Mutating a nanobody against a PilT domain protein

The target is a PilT protein domain protein from Pseudomonadota, possibly a single domain of it: MLIICDTHILLFWADCRERLTITAQQAVEHGLTDGKLACAAISFWEIALLFRKNRLVLPAQHTSASYMDDIVMSLELQILSITPAIAALAESGIIPHDDPGDRLIAATAIAHQAPLITADKKLHSIPGLRCIW

The starting nanobody, numbered sequentially rather than by an antibody scheme, is: QVQLQESGGGLVQAGGSLRLSCAASGTDFSLNPFGWYRQAPGKERELVASITSDGRASYADSVKGRFTISRDNAKNTVYLQMNSLKPEDTAVYYCAVVNMDGPSTSSFRTYWGQGTQVTVSS

Computed backbone of the complex, before any changes:
């Protein structure tokens, strides 16, 4: 069973692990040990957008892509694509969330029948989505 | 509001040492990563050193072995110890924090100090 990391989980693991709860930390470590960690592909676009808007600053000797490649490598992430079924689910009205990125992440987790590690309380209330935090 | 105040810059002869300090307020200091950046005239601002919230440091190749970043959570202060200084280290040095407060990446921000001048004479 895959364990899906929300976008901010990737950033917390990379730069500020103390922001992860003990439960979230254990889920990341368990998923890494079993090779079951994944993320929705949209998360990389969100991270790149944060760099473009100067809300994150790139480490030395990194491009946006190389920064994200290092995260993928360190967590051995499986990257889950936006299939037609996932896109349709995200916009079906079943996921009542204002942010299209968050709807896509939730839809990815629902479609894969996988828990989502997320601090976002709005996602915790979505029927059919198991959240870890 | 997040505020960063750098100190410790100045004029130093090549081969000398300086220690920069960055006092932070208005943020959860122990939960955020920090970095030291520098900008020489006519050049883009570049990362010199960074430190994660749990104390893992990284350095630009140009300063490895000469500079050390550290943090003191009790004093809400980040330091940059600069040894074996060279004229090419001459720049304005800026402290930065990546404030990752809140559950959404839309709230993430980088905040900058005012900068402190470091001048290394040959």
């Amino acid at each position: 069973m895959l364990i899906i990391c929300d976008t901010h989980i990737l950033l917390f693991w990379a730069d500020c692990r103390e922001r992860l709860t003990i439960t979230a930390q254990q889920a990341v470590e368990h998923g890494l040990t079993d090779g079951k960690l994944a993320c929705a592909a949209i998360s990389f676009w969100e991270i790149a957008l944060l760099f473009r808007k100067n809300r994150l600053v790139l480490p030395a000797q990194h491009t946006s892509a190389s920064y994200m490649d290092d995260i993928v490598m360190s967590l051995e992430l499986q990257i889950l694509s936006i299939t037609p079924a996932i896109a349709a689910l995200a916009e079906s009205g079943i996921i009542p969330h204002d942010d299209p990125g968050d709807r896509l992440i939730a839809a990815t987790a629902i479609a894969h029948q996988a828990p989502l590690i997320t601090a976002d309380k709005k996602l915790h209330s979505i029927p059919g989505l198991r959240c870890i935090w | 509001q997040v505020q960063l105040q750098e100190s410790g810059g100045g004029l130093v002869q090549a081969g000398g040492s300086l220690r920069l300090s960055c006092a932070a307020s208005g943020t959860d200091f122990s939960l955020n990563p920090f970095g030291w950046y520098r900008q020489a005239p006519g050049k883009e601002r570049e990362l010199v050193a960074s430190i994660t919230s749990d104390g893992r440091a990284s350095y630009a190749d140009s300063v490895k072995g000469r500079f050390t970043i550290s943090r003191d959570n009790a004093k809400n202060t980040v330091y940059l110890q600069m040894n074996s200084l060279k004229p090419e280290d001459t720049a304005v040095y800026y402290c930065a924090v990546v404030n990752m407060d809140g559950p959404s990446t839309s709230s993430f921000r980088t905040y900058w100090g005012q900068g402190t001048q470091v001048t290394v004479s040959s």

All structures and binding outcomes here are computed predictions, not measurements.

1. Is Thr110Ala a good idea or a bad idea for binding? A good idea: predicted affinity rises. In the binder's CDR3, Thr110 rests against the target's Val57, whereas alanine only grazes Asn54, Arg55 and Val57. Elsewhere, the binder's Ser53 and Ser58 gain hydrogen bonds to the target backbone at Asp15 and Ala60, respectively. Removing the branched, polar threonine may let the binder settle differently against this target loop. The mutant becomes the running best.

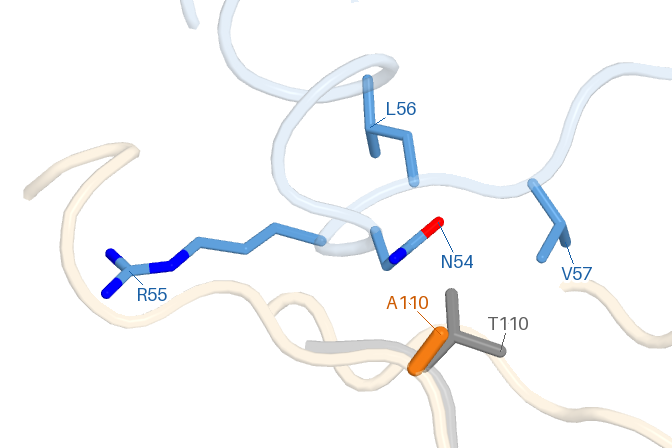
Thr110Ala is shown with the target's Asn54, Arg55, Leu56 and Val57, with the old side chain gray, the new one orange and target residues blue. In every panel, a dashed line is a polar contact in that particular model; the text goes by what most predictions agree on, which may be fewer bonds.

2. Does Asp101Arg leave binding intact? No, it impairs predicted binding. Asp101 in CDR3 forms a salt bridge with the target's Arg19, which the new arginine hardly reaches. Trading an opposite charge for a like one probably costs that attraction, and the aspartate stays.

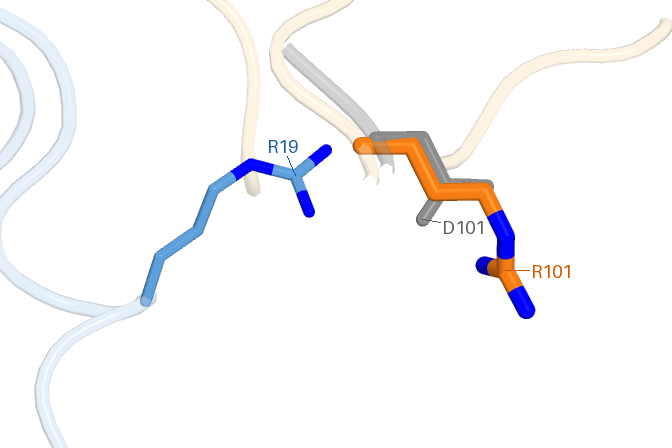
Asp101Arg is shown with the target's Arg19.

3. Should Asp101Arg + Thr105Ile + Ala110Leu be considered a downgrade from the running best? Yes, a predicted downgrade. Within CDR3, Arg101 gives up the salt bridge to the target's Arg19. Ile105 keeps threonine's contacts with the target's Thr7, His8 and Leu50 and adds Glu46, while Leu110 leans on Asn54. The binder's Tyr37 and Trp112 lose the target's Val57. Asp101Arg is unfavorable alone on this background, so the result says little about its companions. None is kept.

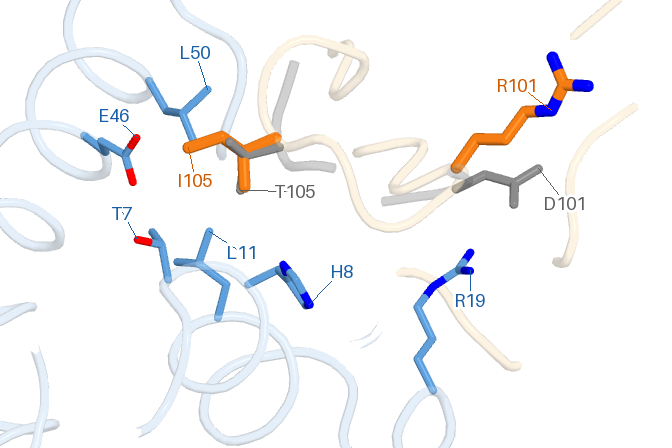
Thr105Ile and Asp101Arg are shown with the target's Thr7, His8, Leu11, Arg19, Glu46 and Leu50.

4. What about Val98Ser, good idea or bad? Good, as modelled affinity goes up. Val98 in CDR3 lies against the target's Leu56 and Val57. Serine still touches Leu56 and forms a hydrogen bond to the backbone of Val57, and the binder's Met100 and Phe108 now reach Leu56 too. Even a nonpolar loop has polar backbone groups, and a small hydroxyl side chain seems well placed to meet one here. The running best now carries Ser98 and Ala110.

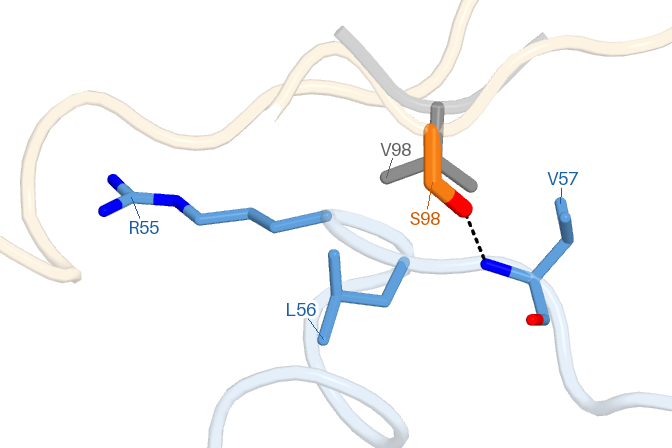
Val98Ser is shown with the target's Arg55, Leu56 and Val57.

5. With Ser98 in place, does Asp101Arg leave binding intact? Yes, predicted binding is essentially untouched. In this design Asp101 only brushes the target's Arg19, and arginine does the same. The charge reversal plausibly costs little because there is no salt bridge to break, a sign that a mutation's effect depends on its background. The running best keeps Asp101.

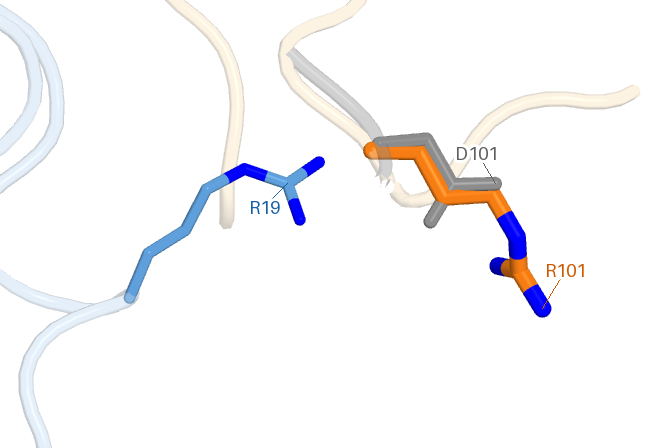
Asp101Arg on the Ser98 background is shown with the target's Arg19.

6. Is Tyr59Trp + Met100Gln + Phe108Glu a downgrade? Yes, and a large one by prediction. Position 59 in CDR2 skims the target's Ala60 and Gln61 with either ring. In CDR3, Gln100 keeps methionine's contact with the target's Phe12 and adds His8, but loses Asp15, Cys16, Leu56 and a backbone hydrogen bond to Arg19. Glu108 hydrogen-bonds to the target's His8 and forms a salt bridge with Arg19, but abandons phenylalanine's packing against Leu11 and Phe12. The new polar bonds apparently cannot replace the nonpolar cover, though this mutant cannot apportion the blame. It is dropped.

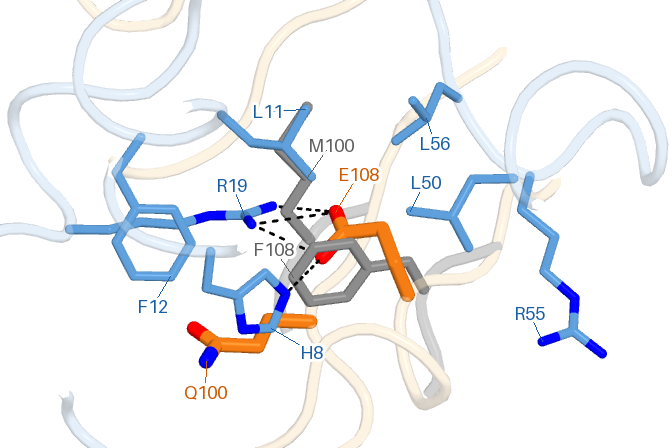
Met100Gln and Phe108Glu are shown with the target's His8, Leu11, Phe12, Arg19, Leu50, Arg55 and Leu56.

7. Is Asn32Gln + Thr105Ala + Phe108Val a good idea? A bad one: computed binding drops. In CDR1, the longer Gln32 loses asparagine's hydrogen bond to the target's Arg19. In CDR3, Ala105 holds only the target's Thr7, letting go of His8 and Leu50. Val108 meets Leu50 and Arg55 instead of the target patch formed by His8, Leu11, Phe12 and Leu56. Each mutation gives something up, so any could contribute, and the running best stands.

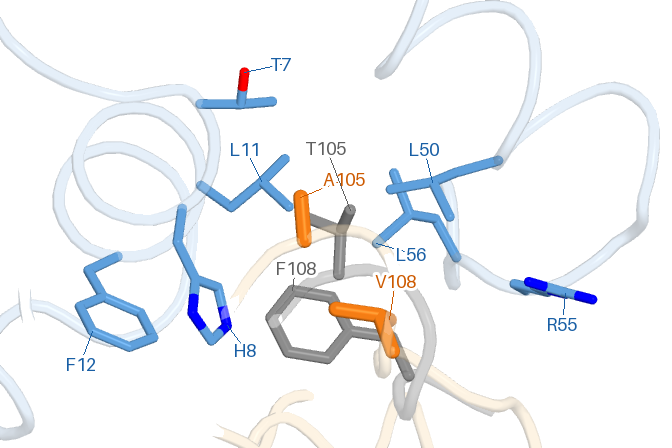
Phe108Val and Thr105Ala are shown with the target's Thr7, His8, Leu11, Phe12, Leu50, Arg55 and Leu56.

8. Does binding survive Ser53Met intact? No, it is predicted to suffer badly. Ser53 in CDR2 sits against the target's Cys16 and hydrogen-bonds to Glu18 and to the backbones of Asp15 and Arg17. Methionine touches Asp15, Cys16 and Glu18 but makes none of those bonds, and the binder's neighboring Thr52 loses Asp15. This polar spot appears to need a small residue that can hydrogen-bond at close range. Serine stays.

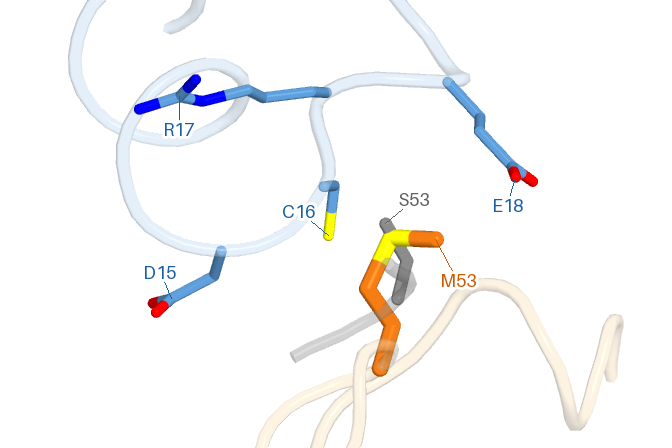
Ser53Met is shown with the target's Asp15, Cys16, Arg17 and Glu18.

9. Would Ser53Arg count as a downgrade from the running best? Yes, a steep predicted downgrade. Arginine could in principle pair with the target's Asp15 or Glu18, but the mutant yields no reliable bound structure, so its contacts cannot be read. A long side chain may simply not fit where serine nestles. It is not carried forward.

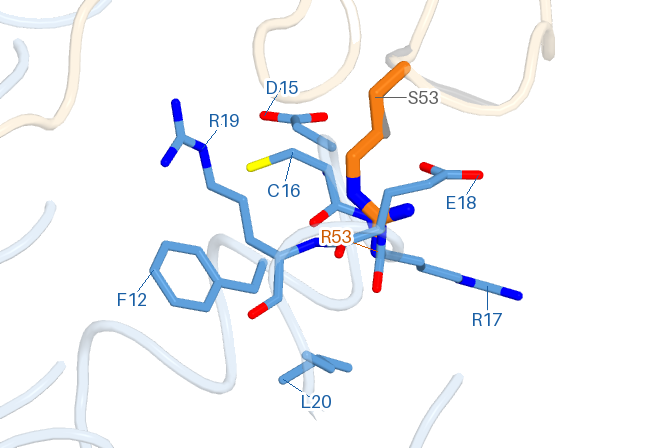
Ser53Arg, laid onto the earlier design's pose, is shown with the target's Phe12 and Asp15 through Leu20.

10. And Ser53Phe, good idea or bad? Very bad, with a sharp fall in expected affinity. The ring lies across the target's Asp15, Cys16, Arg17 and Glu18, but serine's hydrogen bonds vanish, as does the backbone bond from the binder's Leu31 to the target's Arg19. A new salt bridge from the binder's Asp28 to Arg19 does not compensate. Like the other substitutions here, this suggests that bulk disrupts a close polar fit. Ser53 remains.

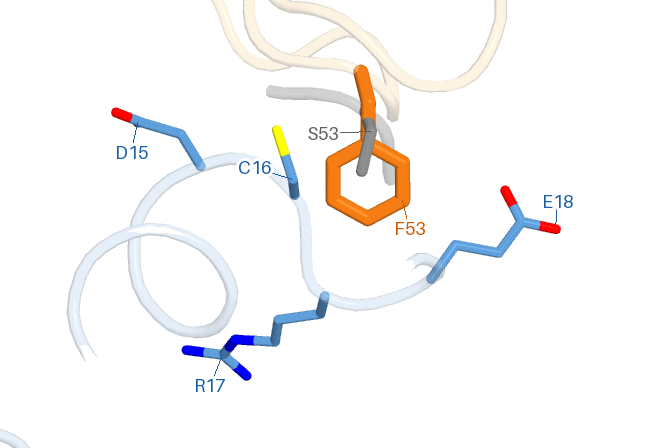
Ser53Phe is shown with the target's Asp15, Cys16, Arg17 and Glu18.

11. Does Leu31Phe leave binding intact? No, modelled binding is severely impaired. In CDR1, both residues lie against the target's Glu18 and Arg19 and make a backbone hydrogen bond to Arg19, so the local contacts do not explain the loss. The binder's Pro33 and Trp112 lose the target's Cys16 and Val57, respectively, hinting that the ring shifts the binder. Leucine is retained.

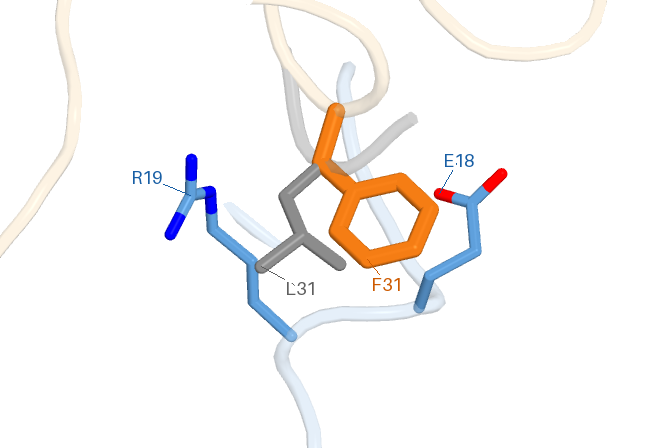
Leu31Phe is shown with the target's Glu18 and Arg19.

12. Should Ser50Glu be considered a downgrade? Yes, a major one in the prediction. The binder's Ser50, in CDR2, hydrogen-bonds to the backbone of the target's Ala60. Glutamate loses that bond and presses against the target's Pro59. Its carboxylate cannot donate a hydrogen bond as a hydroxyl can, and proline offers the charge no partner, which probably accounts for the drop. The running best is unchanged.

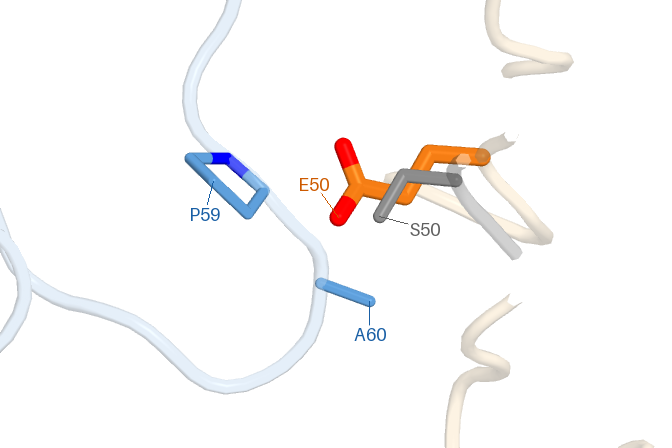
Ser50Glu is shown with the target's Pro59 and Ala60.

13. Is Ala110Glu a good or a bad idea for binding? Bad, since predicted binding plunges. In the running best, Ala110 contacts the target's Arg55 and Leu56 and shares a backbone hydrogen bond with Arg55. Glutamate keeps all this and adds Val57, so the contacts alone do not explain the result. It forms no salt bridge with Arg55, however, and an unpaired charge beside nonpolar residues may be costly. Alanine stays.

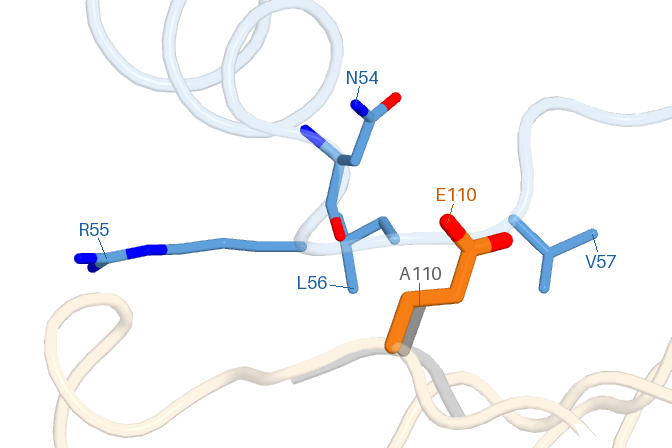
Ala110Glu is shown with the target's Asn54, Arg55, Leu56 and Val57.

14. Does Phe108Glu on its own leave binding intact? No, it greatly weakens computed binding. Phe108 covers the target's His8, Leu11, Phe12 and Leu56, while glutamate retains only His8, with a hydrogen bond. The binder's adjacent Arg109 also loses its backbone bond to the target's Arg55. The ring looks like a hydrophobic anchor, and its loss could by itself account for a drop as large as that of mutant 6. Phe108 is kept.

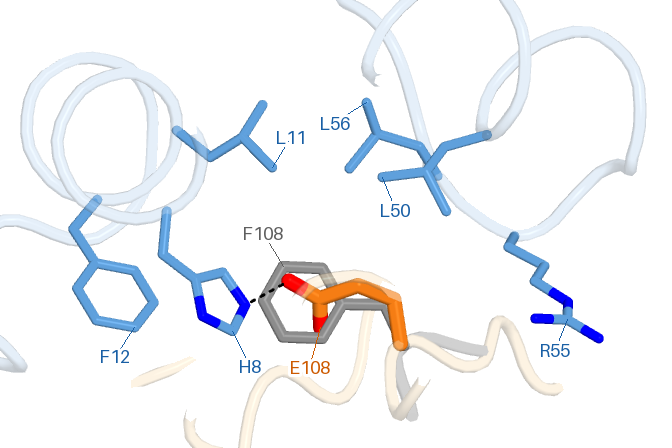
Phe108Glu is shown with the target's His8, Leu11, Phe12, Leu50, Arg55 and Leu56.

15. Is Thr105Ile + Ser107Asp + Ala110Leu a downgrade from the running best? No, a predicted upgrade. In CDR3, Ile105 adds the target's Glu46 to threonine's contacts with Thr7, His8 and Leu50. Leu110 keeps the backbone bond to the target's Arg55 and spreads across Asn54, Arg55, Leu56 and Val57. Position 107 has no lasting target contact as either serine or aspartate. Broader nonpolar packing is a plausible cause, but no mutation is isolated. Ile105 and Leu110 also appear in mutant 3, there with Arg101 and without Ser98 or Asp107. All three mutations join the running best.

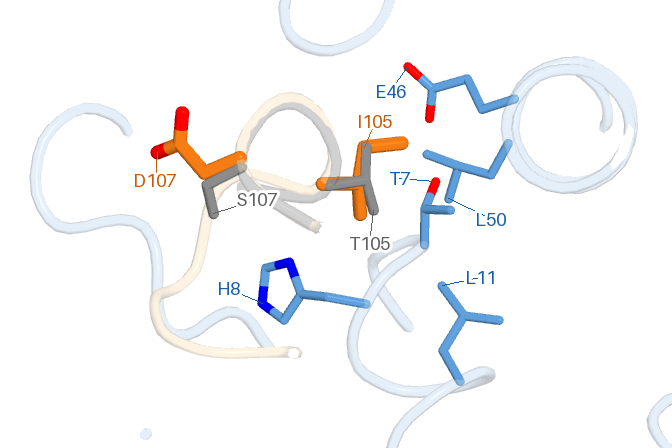
Thr105Ile and Ser107Asp are shown with the target's Thr7, His8, Leu11, Glu46 and Leu50.

16. How about Gly35Asp, good idea or bad? Bad, as expected affinity falls a long way. Gly35 in CDR1 scarcely touches the target's Val57. Aspartate puts a charge against that nonpolar side chain, and the binder's Leu110 and Met100 lose the target's Leu56 and Leu11, respectively. Crowding, burial of the charge or both may be responsible. Glycine stays.

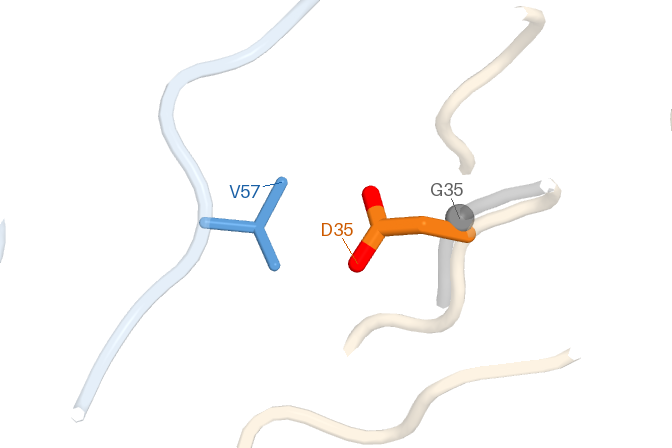
Gly35Asp is shown with the target's Val57.

17. Does Ser106Glu leave binding intact? Yes, predicted binding holds about steady. This CDR3 residue hydrogen-bonds to the target's Arg55 through its backbone, which glutamate does equally well. The new charge forms no salt bridge with Arg55 and sits near the like-charged Asp99 of the binder itself. The side chain seems to matter little, and Ser106 stays.

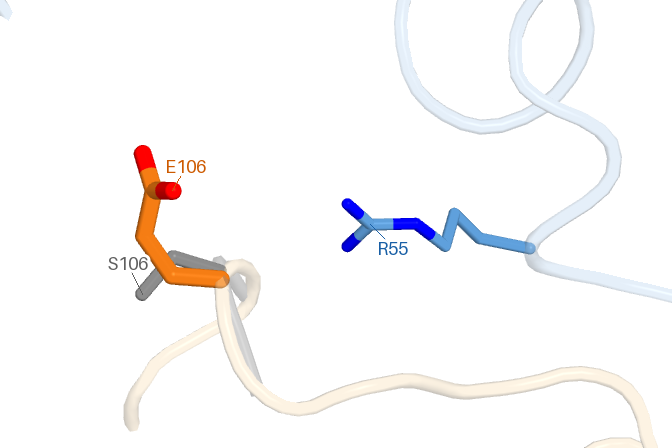
Ser106Glu is shown with the target's Arg55.

The best design overall is mutant 15, which differs from the start by Val98Ser + Thr105Ile + Ser107Asp + Thr110Leu. It has a confidently modelled interface and is predicted to bind far better than the starting nanobody.

Its sequence is: QVQLQESGGGLVQAGGSLRLSCAASGTDFSLNPFGWYRQAPGKERELVASITSDGRASYADSVKGRFTISRDNAKNTVYLQMNSLKPEDTAVYYCAVSNMDGPSISDFRLYWGQGTQVTVSS

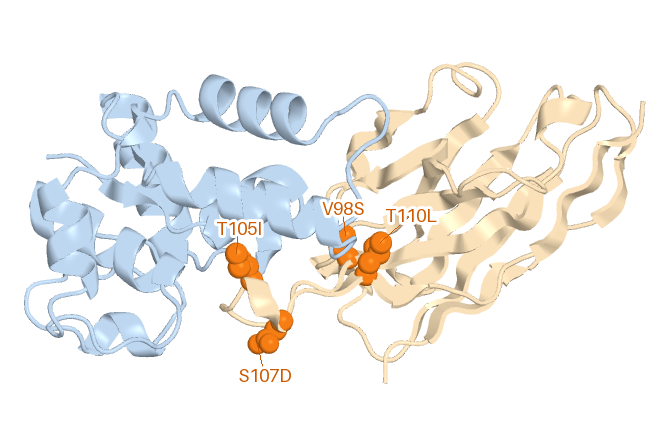
The final complex is shown with the target pale blue, the binder pale orange and the side chains that differ from the start as orange spheres.

What does this target want from a binder? The predictions favor nonpolar CDR3 side chains over its Leu11, Phe12 and Leu56, supplied by the binder's Phe108 and Met100, with the clearest evidence for Phe108. They favor an uncharged, nonpolar residue at binder position 110, beside the target's Asn54 to Val57. Leucine there and isoleucine at 105 belong to the best design, though their separate contributions are unknown.

Around that patch, the predictions favor small hydrogen-bonding side chains: Ser53 at the target's Asp15 to Glu18, Ser98 at the backbone of Val57, and Ser50 near Ala60. The target's Arg19 is served by the binder's Leu31, Asn32 and Asp101, whose salt bridge is present in the best design.

The changes to avoid, by these predictions, are bulk at binder position 53, phenylalanine at 31, acidic residues at 35, 50, 108 and 110, and arginine at 101 wherever it would break that salt bridge.